Engineer: The site on this bacterial DinB superfamily protein mixes aromatic rings and histidines with arginines and exposed loop backbone. How does a binder cover the greasy parts while satisfying the polar groups beside them? Our starting point is a 92-residue helical minibinder.

Target sequence: MASSLIGVLKILFTRDLTKLREEISRYENEENLWRVAPGTTNSGGNLCLHLIGNLNTYIAAEFGGTGYVRDRAHEFAGKDIPVAELLVMIDRTIVDVNKGLDEVAEEQLLQDYPQLVFAEKTTTEYFLVHLAGHLSYHLGQINYHRRMLEAG

Starting binder: RLEELIARWVAAALRWAESGESDPEARAEVEHLEEAIDFEAMYYDNAEEFFARHIRSLSGESLAFVARRLEEAFGAGYARLVLRLVRELQRQ

Backbone model:
């Protein structure tokens, strides 16, 4: 059965991935999505691909068995993907993350996350909360990337 | 913590390169550390400086491999920033 934490996480991931979808759709000039802003190292488009790969790997594939195979190099090398395609990928990610979270048993939350992702193992609940923070972190970077590049 | 992860990444990347990219344990360690570094870097402003400090003495094929790996794992912009910092450190 899902715990109250899983219920909260489903709300937060859906909310923030929906916000990501909106941020991507709000680029007035699609070329800006793939530009690297002054003082930064990655475009908003690449950060979007990174978030998709991250959540599909660590939630959807791990718990939902989607068979997603991550290509981290493409997350940072991808360019000029149409906005419509990115929106489809985000919509798919919302569905698959929610399905994956539904498969997390309450007792799993206090056990180690199955993969070694940090220097040391962490509990599943710690890592899931971290992933929500990671999504919010890059979402903020994408929001500012769009605002900065499209000012004026 | 972040600098320690980066030092370990450099060591593992060099072991992987020395094997002709055929050592699966070194590759797995490189890939693992890249994820760990990505998550830890959220809490630091200076990950690229740590990379530059730990690779500044590399040259030739070793530097080329590490630069390519940085690009693949963190993006071309990140790799260029790190290499710029390396050149600045070498001038000092």
């Amino acid at each position: 059965m899902a715990s109250s934490l899983i219920g909260v996480l489903k709300i937060l991931f859906t909310r923030d991935l929906t916000k990501l979808r909106e941020e991507i759709s709000r680029y007035e000039n699609e070329e800006n999505l793939w530009r690297v802003a002054p003082g930064t190292t990655n475009s908003g488009g690449n950060l979007c691909l990174h978030l998709i790969g991250n959540l599909n790997t660590y939630i959807a594939a791990e718990f939902g068995g989607t068979g997603y195979v991550r290509d981290r190099a493409h997350e940072f090398a991808g360019k000029d993907i149409p906005v419509a395609e990115l929106l489809v990928m985000i919509d798919r990610t919302i569905v698959d993350v929610n399905k994956g979270l539904d498969e997390v048993a309450e007792e799993q939350l206090l056990q180690d996350y199955p993969q070694l992702v940090f220097a040391e193992k962490t509990t599943t609940e710690y890592f899931l909360v971290h992933l929500a923070g990671h999504l919010s972190y890059h979402l903020g970077q994408i929001n500012y990337h769009r605002r900065m590049l499209e000012a004026g | 913590r972040l600098e320690e992860l980066i030092a370990r990444w450099v060591a593992a990347a060099l072991r992987w390169a020395e094997s002709g990219e055929s050592d699966p344990e070194a590759r797995a360690e490189v890939e693992h550390l890249e994820e760990a570094i990505d998550f830890e870097a959220m809490y630091y402003d200076n990950a690229e400086e740590f990379f530059a400090r730990h690779i500044r003495s590399l040259s030739g094929e070793s530097l080329a491999f590490v630069a390519r790996r940085l690009e693949e794992a963190f993006g071309a912009g990140y790799a260029r920033l790190v290499l710029r910092l390396v050149r600045e450190l070498q001038r000092q």

Analyst: The binder leans mostly on helix 2, with help from helices 1, 4 and 5. All structures and binding effects here are model predictions, so experiments could show something different.

Engineer: If we introduce F39L/A73Q in the first trial, should we expect the binder to improve?

Analyst: No, expect a decline. In helix 2, binder Phe39 nestles among target Tyr58, Val117, Phe118, Phe127, His130, Leu131 and His134. The smaller leucine loses Tyr58, Leu131 and His134. In helix 4, binder Gln73 keeps alanine's backbone hydrogen bond to target Arg72 and adds a side-chain bond. Lost packing may outweigh that gain, but the substitutions aren't separated. The starting design remains the parent, our best so far.

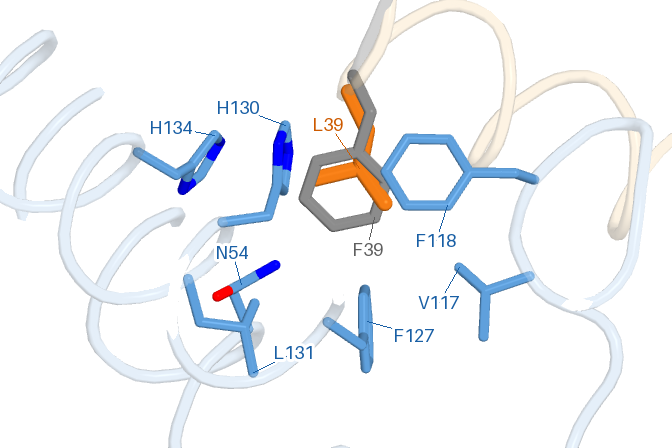
F39L near target Val117, Phe118, Phe127 and His130, with the old side chain gray, the new one orange and target residues blue. Each close-up shows one of several predicted models, with close polar atoms joined by dashes; the text goes by what most predictions agree on, which may be fewer bonds.

Engineer: True or false: with H32Y/F74Y, the binder is predicted to bind less well than the parent.

Analyst: False; it is predicted to bind better, and this becomes the parent. Binder Tyr32, in helix 2, still rests against target Leu116 and bonds to the Phe118 backbone, though it gives up histidine's Leu116 backbone bond and Val117 contact. Binder Tyr74, in helix 4, keeps phenylalanine's backbone bond to target Asn42. These contacts don't explain the gain, and neither substitution can claim it alone.

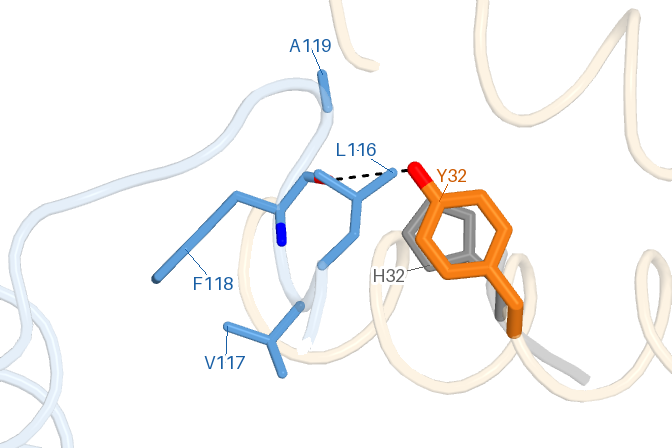
H32Y beside target Leu116, Val117, Phe118 and Ala119.

Engineer: Does the F39R variant bind less well than this new parent in the predictions?

Analyst: Yes, less well. Binder Arg39 keeps target Phe127 and His130 but loses Tyr58, Phe118 and Leu131, and binder Tyr32 loses its bond to the Phe118 backbone. A long, charged side chain probably fits poorly in a largely aromatic pocket where it finds no acidic partner.

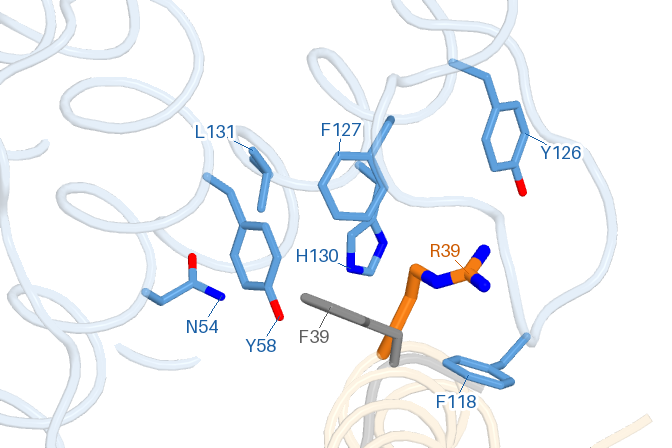
F39R amid target Tyr58, Phe118, Phe127, His130 and Leu131.

Engineer: Is the F39Y/Y78I variant expected to be a poorer binder?

Analyst: No, an equivalent one, so the parent stays. Binder Tyr39 retains target Phe118, Phe127 and His130, trading Tyr58 and Leu131 for His134 and a hydrogen bond to Asn54. In helix 5, binder Ile78 touches target Thr41 as tyrosine does. Both seem workable, although opposing effects could cancel.

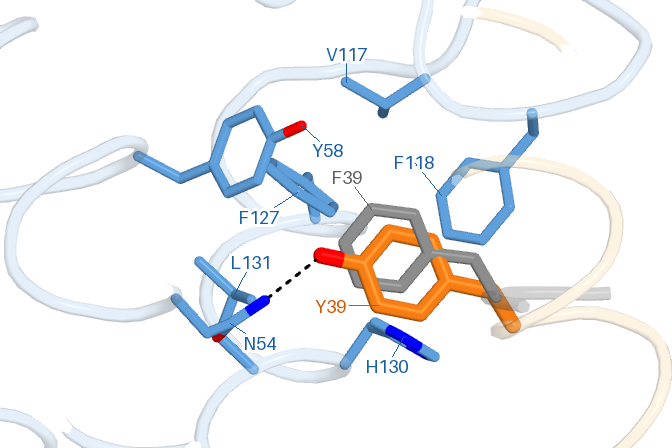
F39Y with target Asn54, Tyr58, Phe118, Phe127 and His130.

Engineer: Assess whether E71R damages predicted binding.

Analyst: It doesn't; predicted binding is stable. Binder position 71, in helix 4, only grazes target Phe76 with either side chain, which may be why reversing its charge matters so little. We keep Glu71.

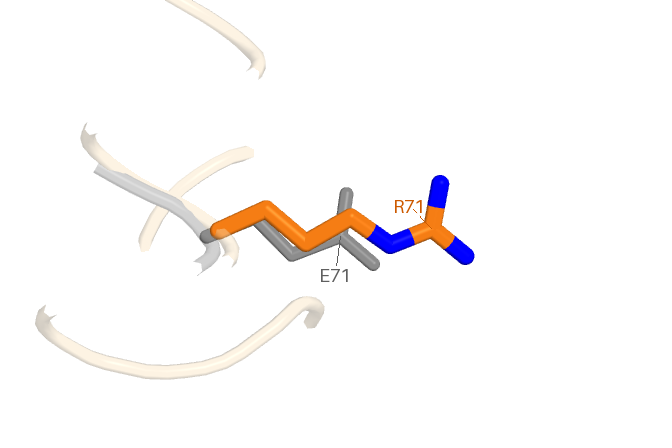
E71R, with no target residue close enough to be drawn.

Engineer: Could E72Q cost the binder some of its modelled grip?

Analyst: No, the modelled grip stays as before. Binder Glu72 and its neutral counterpart, glutamine, both lie against target Ala73. That contact apparently needs no charge, and the parent is unchanged.

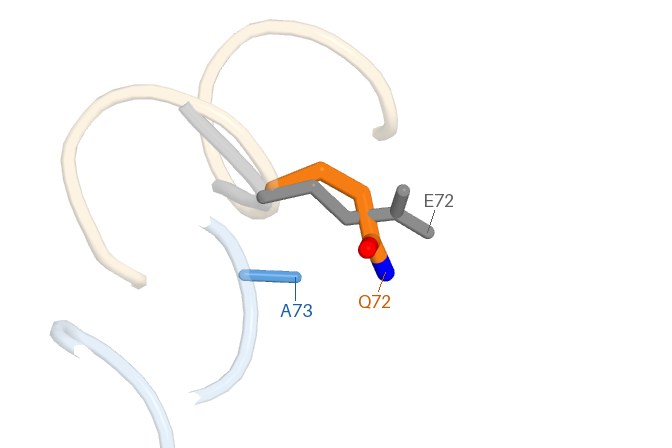
E72Q next to target Ala73.

Engineer: If we introduce F39N, should we expect an improvement?

Analyst: Yes, improvement is expected, and Asn39 joins the parent. It gives up phenylalanine's contacts with target Tyr58, Phe127 and Leu131, but stays against Phe118 and His130 and forms hydrogen bonds to His130 and the Val117 backbone. Binder Glu35 also shifts its packing from target Tyr58 to Arg72. My inference is that well-placed hydrogen bonds can repay lost packing here. Tyrosine also forms one, whereas leucine and arginine shed packing without any such return at this position.

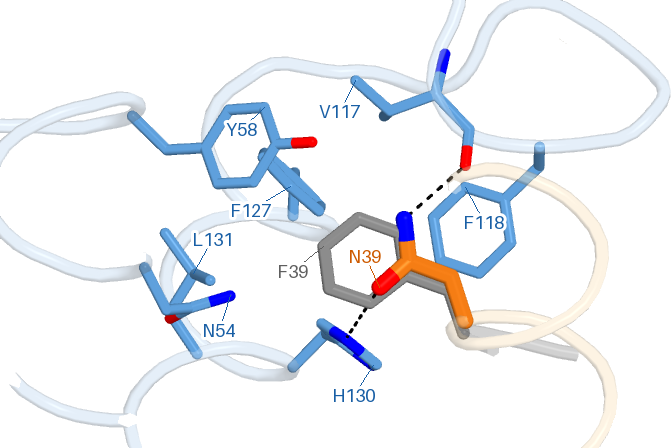
F39N among target Val117, Phe118, Phe127 and His130.

Engineer: True or false: with G75Q/G77W, the binder is expected to fall behind the parent.

Analyst: True, it is predicted to bind far less well. Binder Gly75, in the loop before helix 5, and Gly77, within that helix, hardly meet the target. Gln75 now bonds to target Asn46 and the Phe76 backbone, while Trp77 covers Val36, Thr40 and Thr41. However, binder Glu35, Glu40 and Tyr43 lose packing against target Arg72, Phe118 and His130, respectively. The added bulk may displace helix 2.

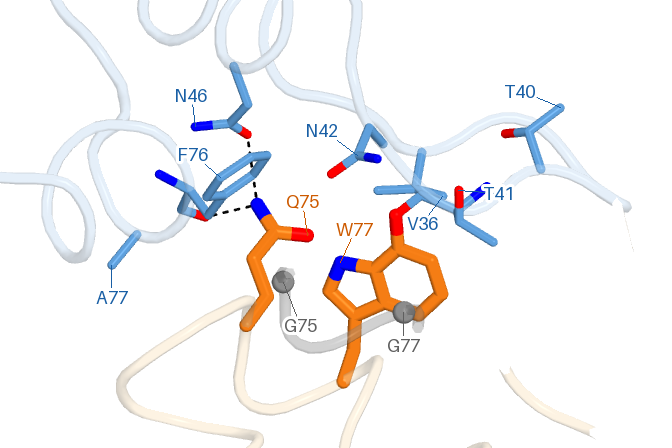
G75Q/G77W near target Val36, Thr40, Thr41, Asn46 and Phe76.

Engineer: Does the G75I variant bind less well than the parent, as modelled?

Analyst: Yes, far less well in the model. Glycine brushes target Asn42 and Phe76, while isoleucine makes no lasting contact. Binder Tyr74 loses its backbone bond to target Asn42, though Gly77 picks one up, and binder Asn39 loses packing against target His130. Glycine allows backbone angles that other residues resist, so this loop may need it, which would also fit the previous trial.

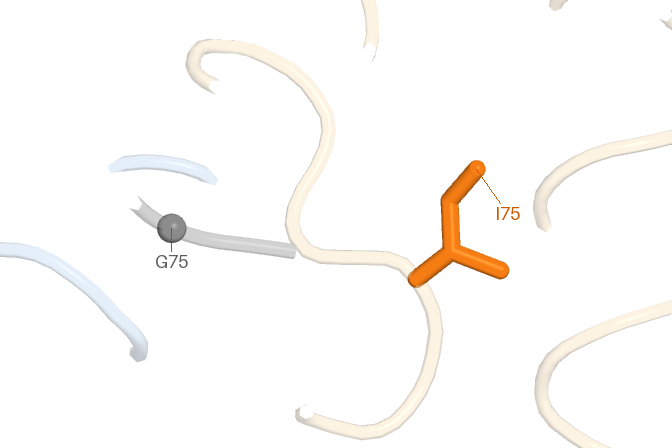
G75I, with the old binder laid onto the new pose and no target residue close enough to be drawn.

Engineer: Is the E40A variant predicted to be a poorer binder?

Analyst: No, an equivalent binder. Glu40, in the binder's helix 2, leans on target Phe118, whereas alanine scarcely reaches it. That contact seems to contribute little. The parent keeps Glu40.

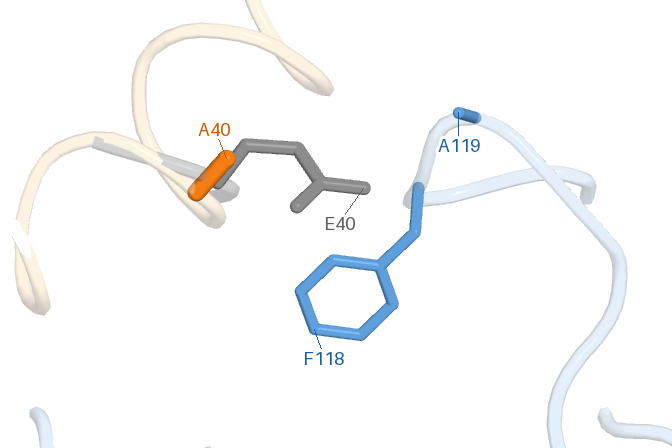
E40A beside target Phe118 and Ala119.

Engineer: Assess whether M42I is likely to damage binding.

Analyst: It isn't; predicted binding holds steady. Like methionine, binder Ile42 sits against target His134 and Tyr137, and it also reaches His130. Binder Asp38 gains a bond to target His50. Either hydrophobic side chain appears adequate against these rings, and Met42 stays.

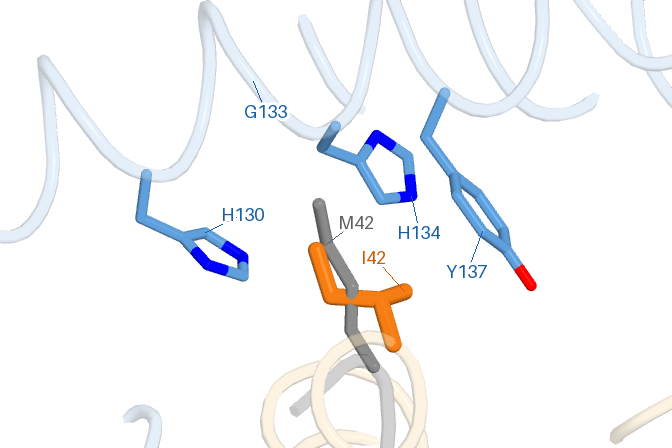
M42I facing target His130, His134 and Tyr137.

Engineer: Could M42I/Y74E cost the binder some grip?

Analyst: Yes, the predicted grip loosens greatly. Binder Ile42 still meets target His134 and Tyr137, but Glu74 loses tyrosine's backbone bond to target Asn42 and merely skims Phe76. Binder Asn39 also loses its hold on target His130. Since M42I alone is neutral, Y74E is the likely cause. The aromatic ring may help position the backbone for its bond.

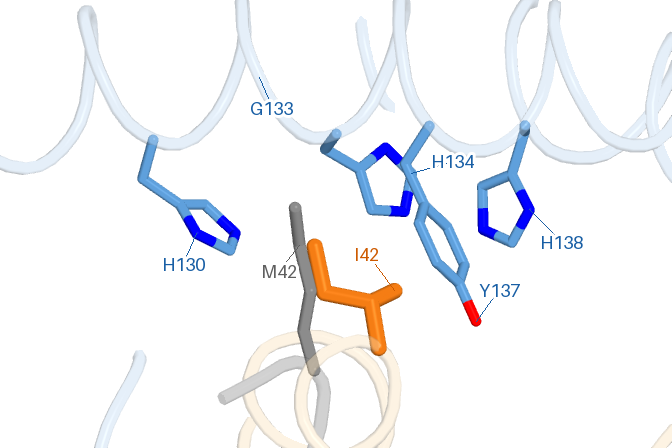
M42I in the M42I/Y74E variant, near target His130, His134 and Tyr137.

Engineer: If we introduce E40K/Y43F, should we expect better binding?

Analyst: No, expect a decline. Binder Lys40 stays against target Phe118 and adds a salt bridge to Glu120. Binder Phe43 still touches target His130 but lacks the hydroxyl with which Tyr43 bonds to it, and binder Asn39 loses packing there too. Weaker engagement of His130 is a plausible cause, though lysine could share the blame.

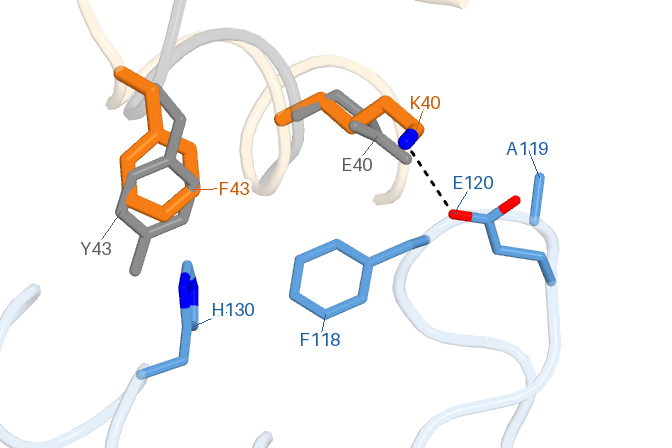
E40K/Y43F with target Phe118, Glu120 and His130.

Engineer: True or false: L5K leaves predicted binding weaker than the parent's.

Analyst: True, it is predicted to be weaker. In helix 1, binder Lys5 keeps leucine's contact with target Ala119, adding a salt bridge to Glu120 and a bond to the Phe118 backbone. But binder Tyr32 moves its bond from that backbone to Leu116's, and binder Glu35 loses its salt bridge to target Arg72. The new pairings seem to come at the expense of more useful ones.

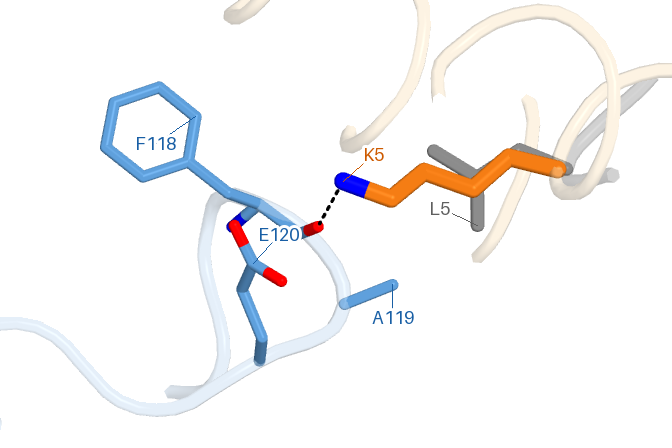
L5K beside target Phe118, Ala119 and Glu120.

Engineer: Does the D38E/E40Q variant bind less well, by prediction?

Analyst: No, it is predicted to bind just as well. In helix 2, binder Glu38 preserves aspartate's salt bridge to target Arg72, exchanging packing there for hydrogen bonds to His50 and His134. Binder Gln40 only brushes target Phe118 and Ala119. Keeping the charge at 38 may matter more than side-chain length. Neither substitution is carried forward.

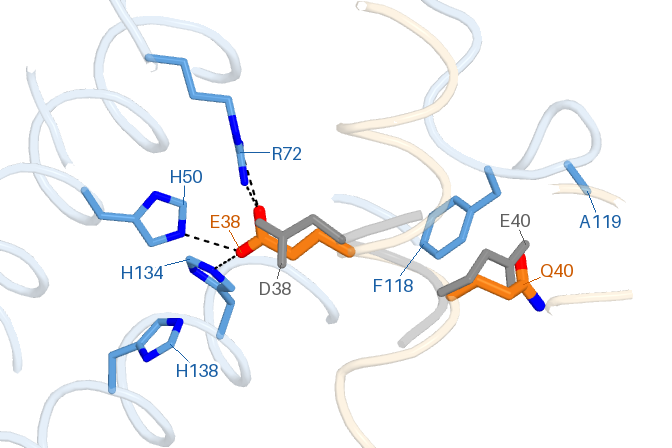
D38E/E40Q with target His50, Arg72, Phe118 and His134.

Engineer: Is the D38N/L81P variant a poorer binder in the model?

Analyst: Yes, it is predicted to be far poorer. Binder Asn38 replaces the salt bridge to target Arg72 with a hydrogen bond, and binder Pro81 loses leucine's contact with target Thr41. Proline lacks a backbone NH and may also distort helix 5. This trial can't apportion the loss between them.

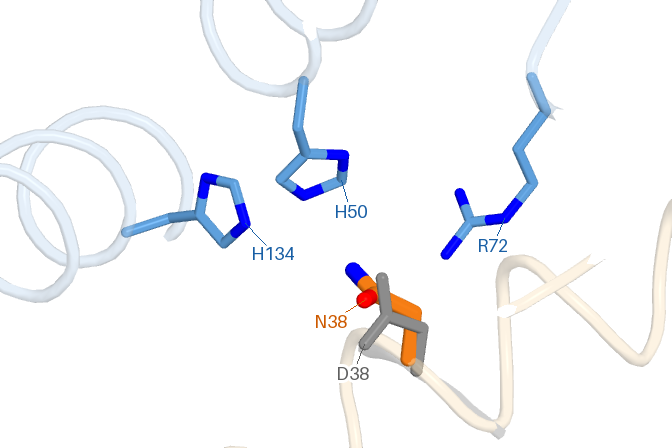
D38N near target His50, Arg72 and His134.

Engineer: Assess whether E35Y/A73G damages expected binding.

Analyst: It does; predicted binding suffers severely. Binder Glu35 forms salt bridges with target Arg70 and Arg72 and a hydrogen bond to Tyr58, whereas tyrosine simply lies against the arginines. Binder Gly73 keeps the backbone bond to target Arg72 but may loosen helix 4. The missing charge is a reasonable suspect, though it isn't isolated.

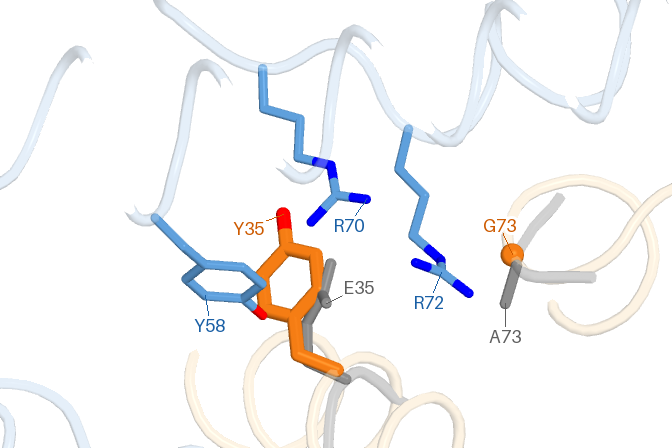
E35Y facing target Tyr58, Arg70 and Arg72.

Engineer: Could L5M cost the binder some of its grip?

Analyst: No, the predicted grip is unchanged. Binder Met5 touches target Ala119 just as leucine does. Set beside lysine, this suggests that an uncharged, hydrophobic side chain suits the spot. Leu5 stays.

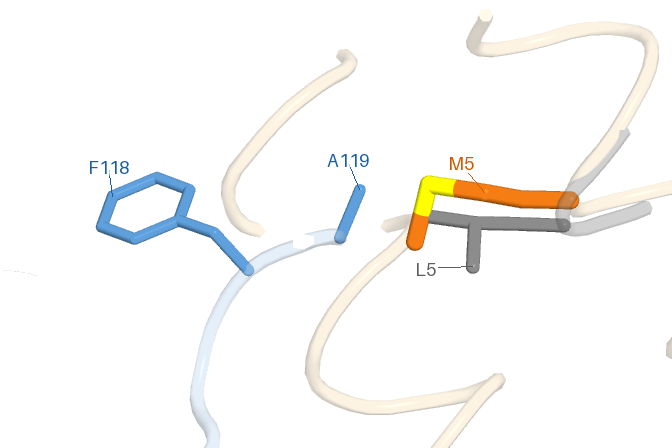
L5M next to target Phe118 and Ala119.

Engineer: Which design comes out best overall?

Analyst: The one carrying H32Y/F39N/F74Y. It is predicted to bind far better than the start, with a confidently modelled interface.

Final binder: RLEELIARWVAAALRWAESGESDPEARAEVEYLEEAIDNEAMYYDNAEEFFARHIRSLSGESLAFVARRLEEAYGAGYARLVLRLVRELQRQ

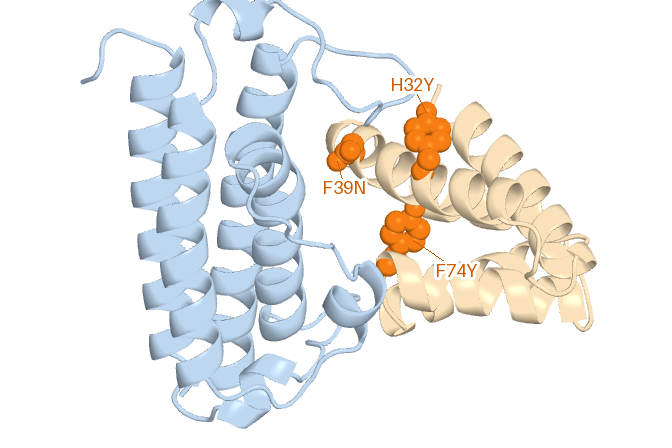
The whole final complex, with the target pale blue, the binder pale orange and the H32Y/F39N/F74Y side chains as orange spheres.

Engineer: So what does this target want from a binder?

Analyst: The predictions favor a helix 2 that presents acids at 35 and 38 to the target's arginines, although both positions change only in paired substitutions. At binder position 39 they favor a small, neutral hydrogen-bonding residue, asparagine, reaching target His130 and the Val117 backbone. Binder Tyr43 also bonds to His130, while methionine or isoleucine at 42 covers target His134 and Tyr137.

Around that core, they favor the binder's Tyr32 and Tyr74 as a pair, glycine at 75, and a hydrophobic side chain at 5, with Tyr78 and Leu81 resting against target Thr41. Binder positions 71 and 72 tolerate the changes tried, and 40 accepts alanine. They disfavor arginine at 39, lysine at 5, glutamate at 74 and bulk at 75, and give reason for caution about proline in helix 5. Above all, they favor keeping the network around target Arg72, Phe118 and His130 intact over adding contacts at its edges.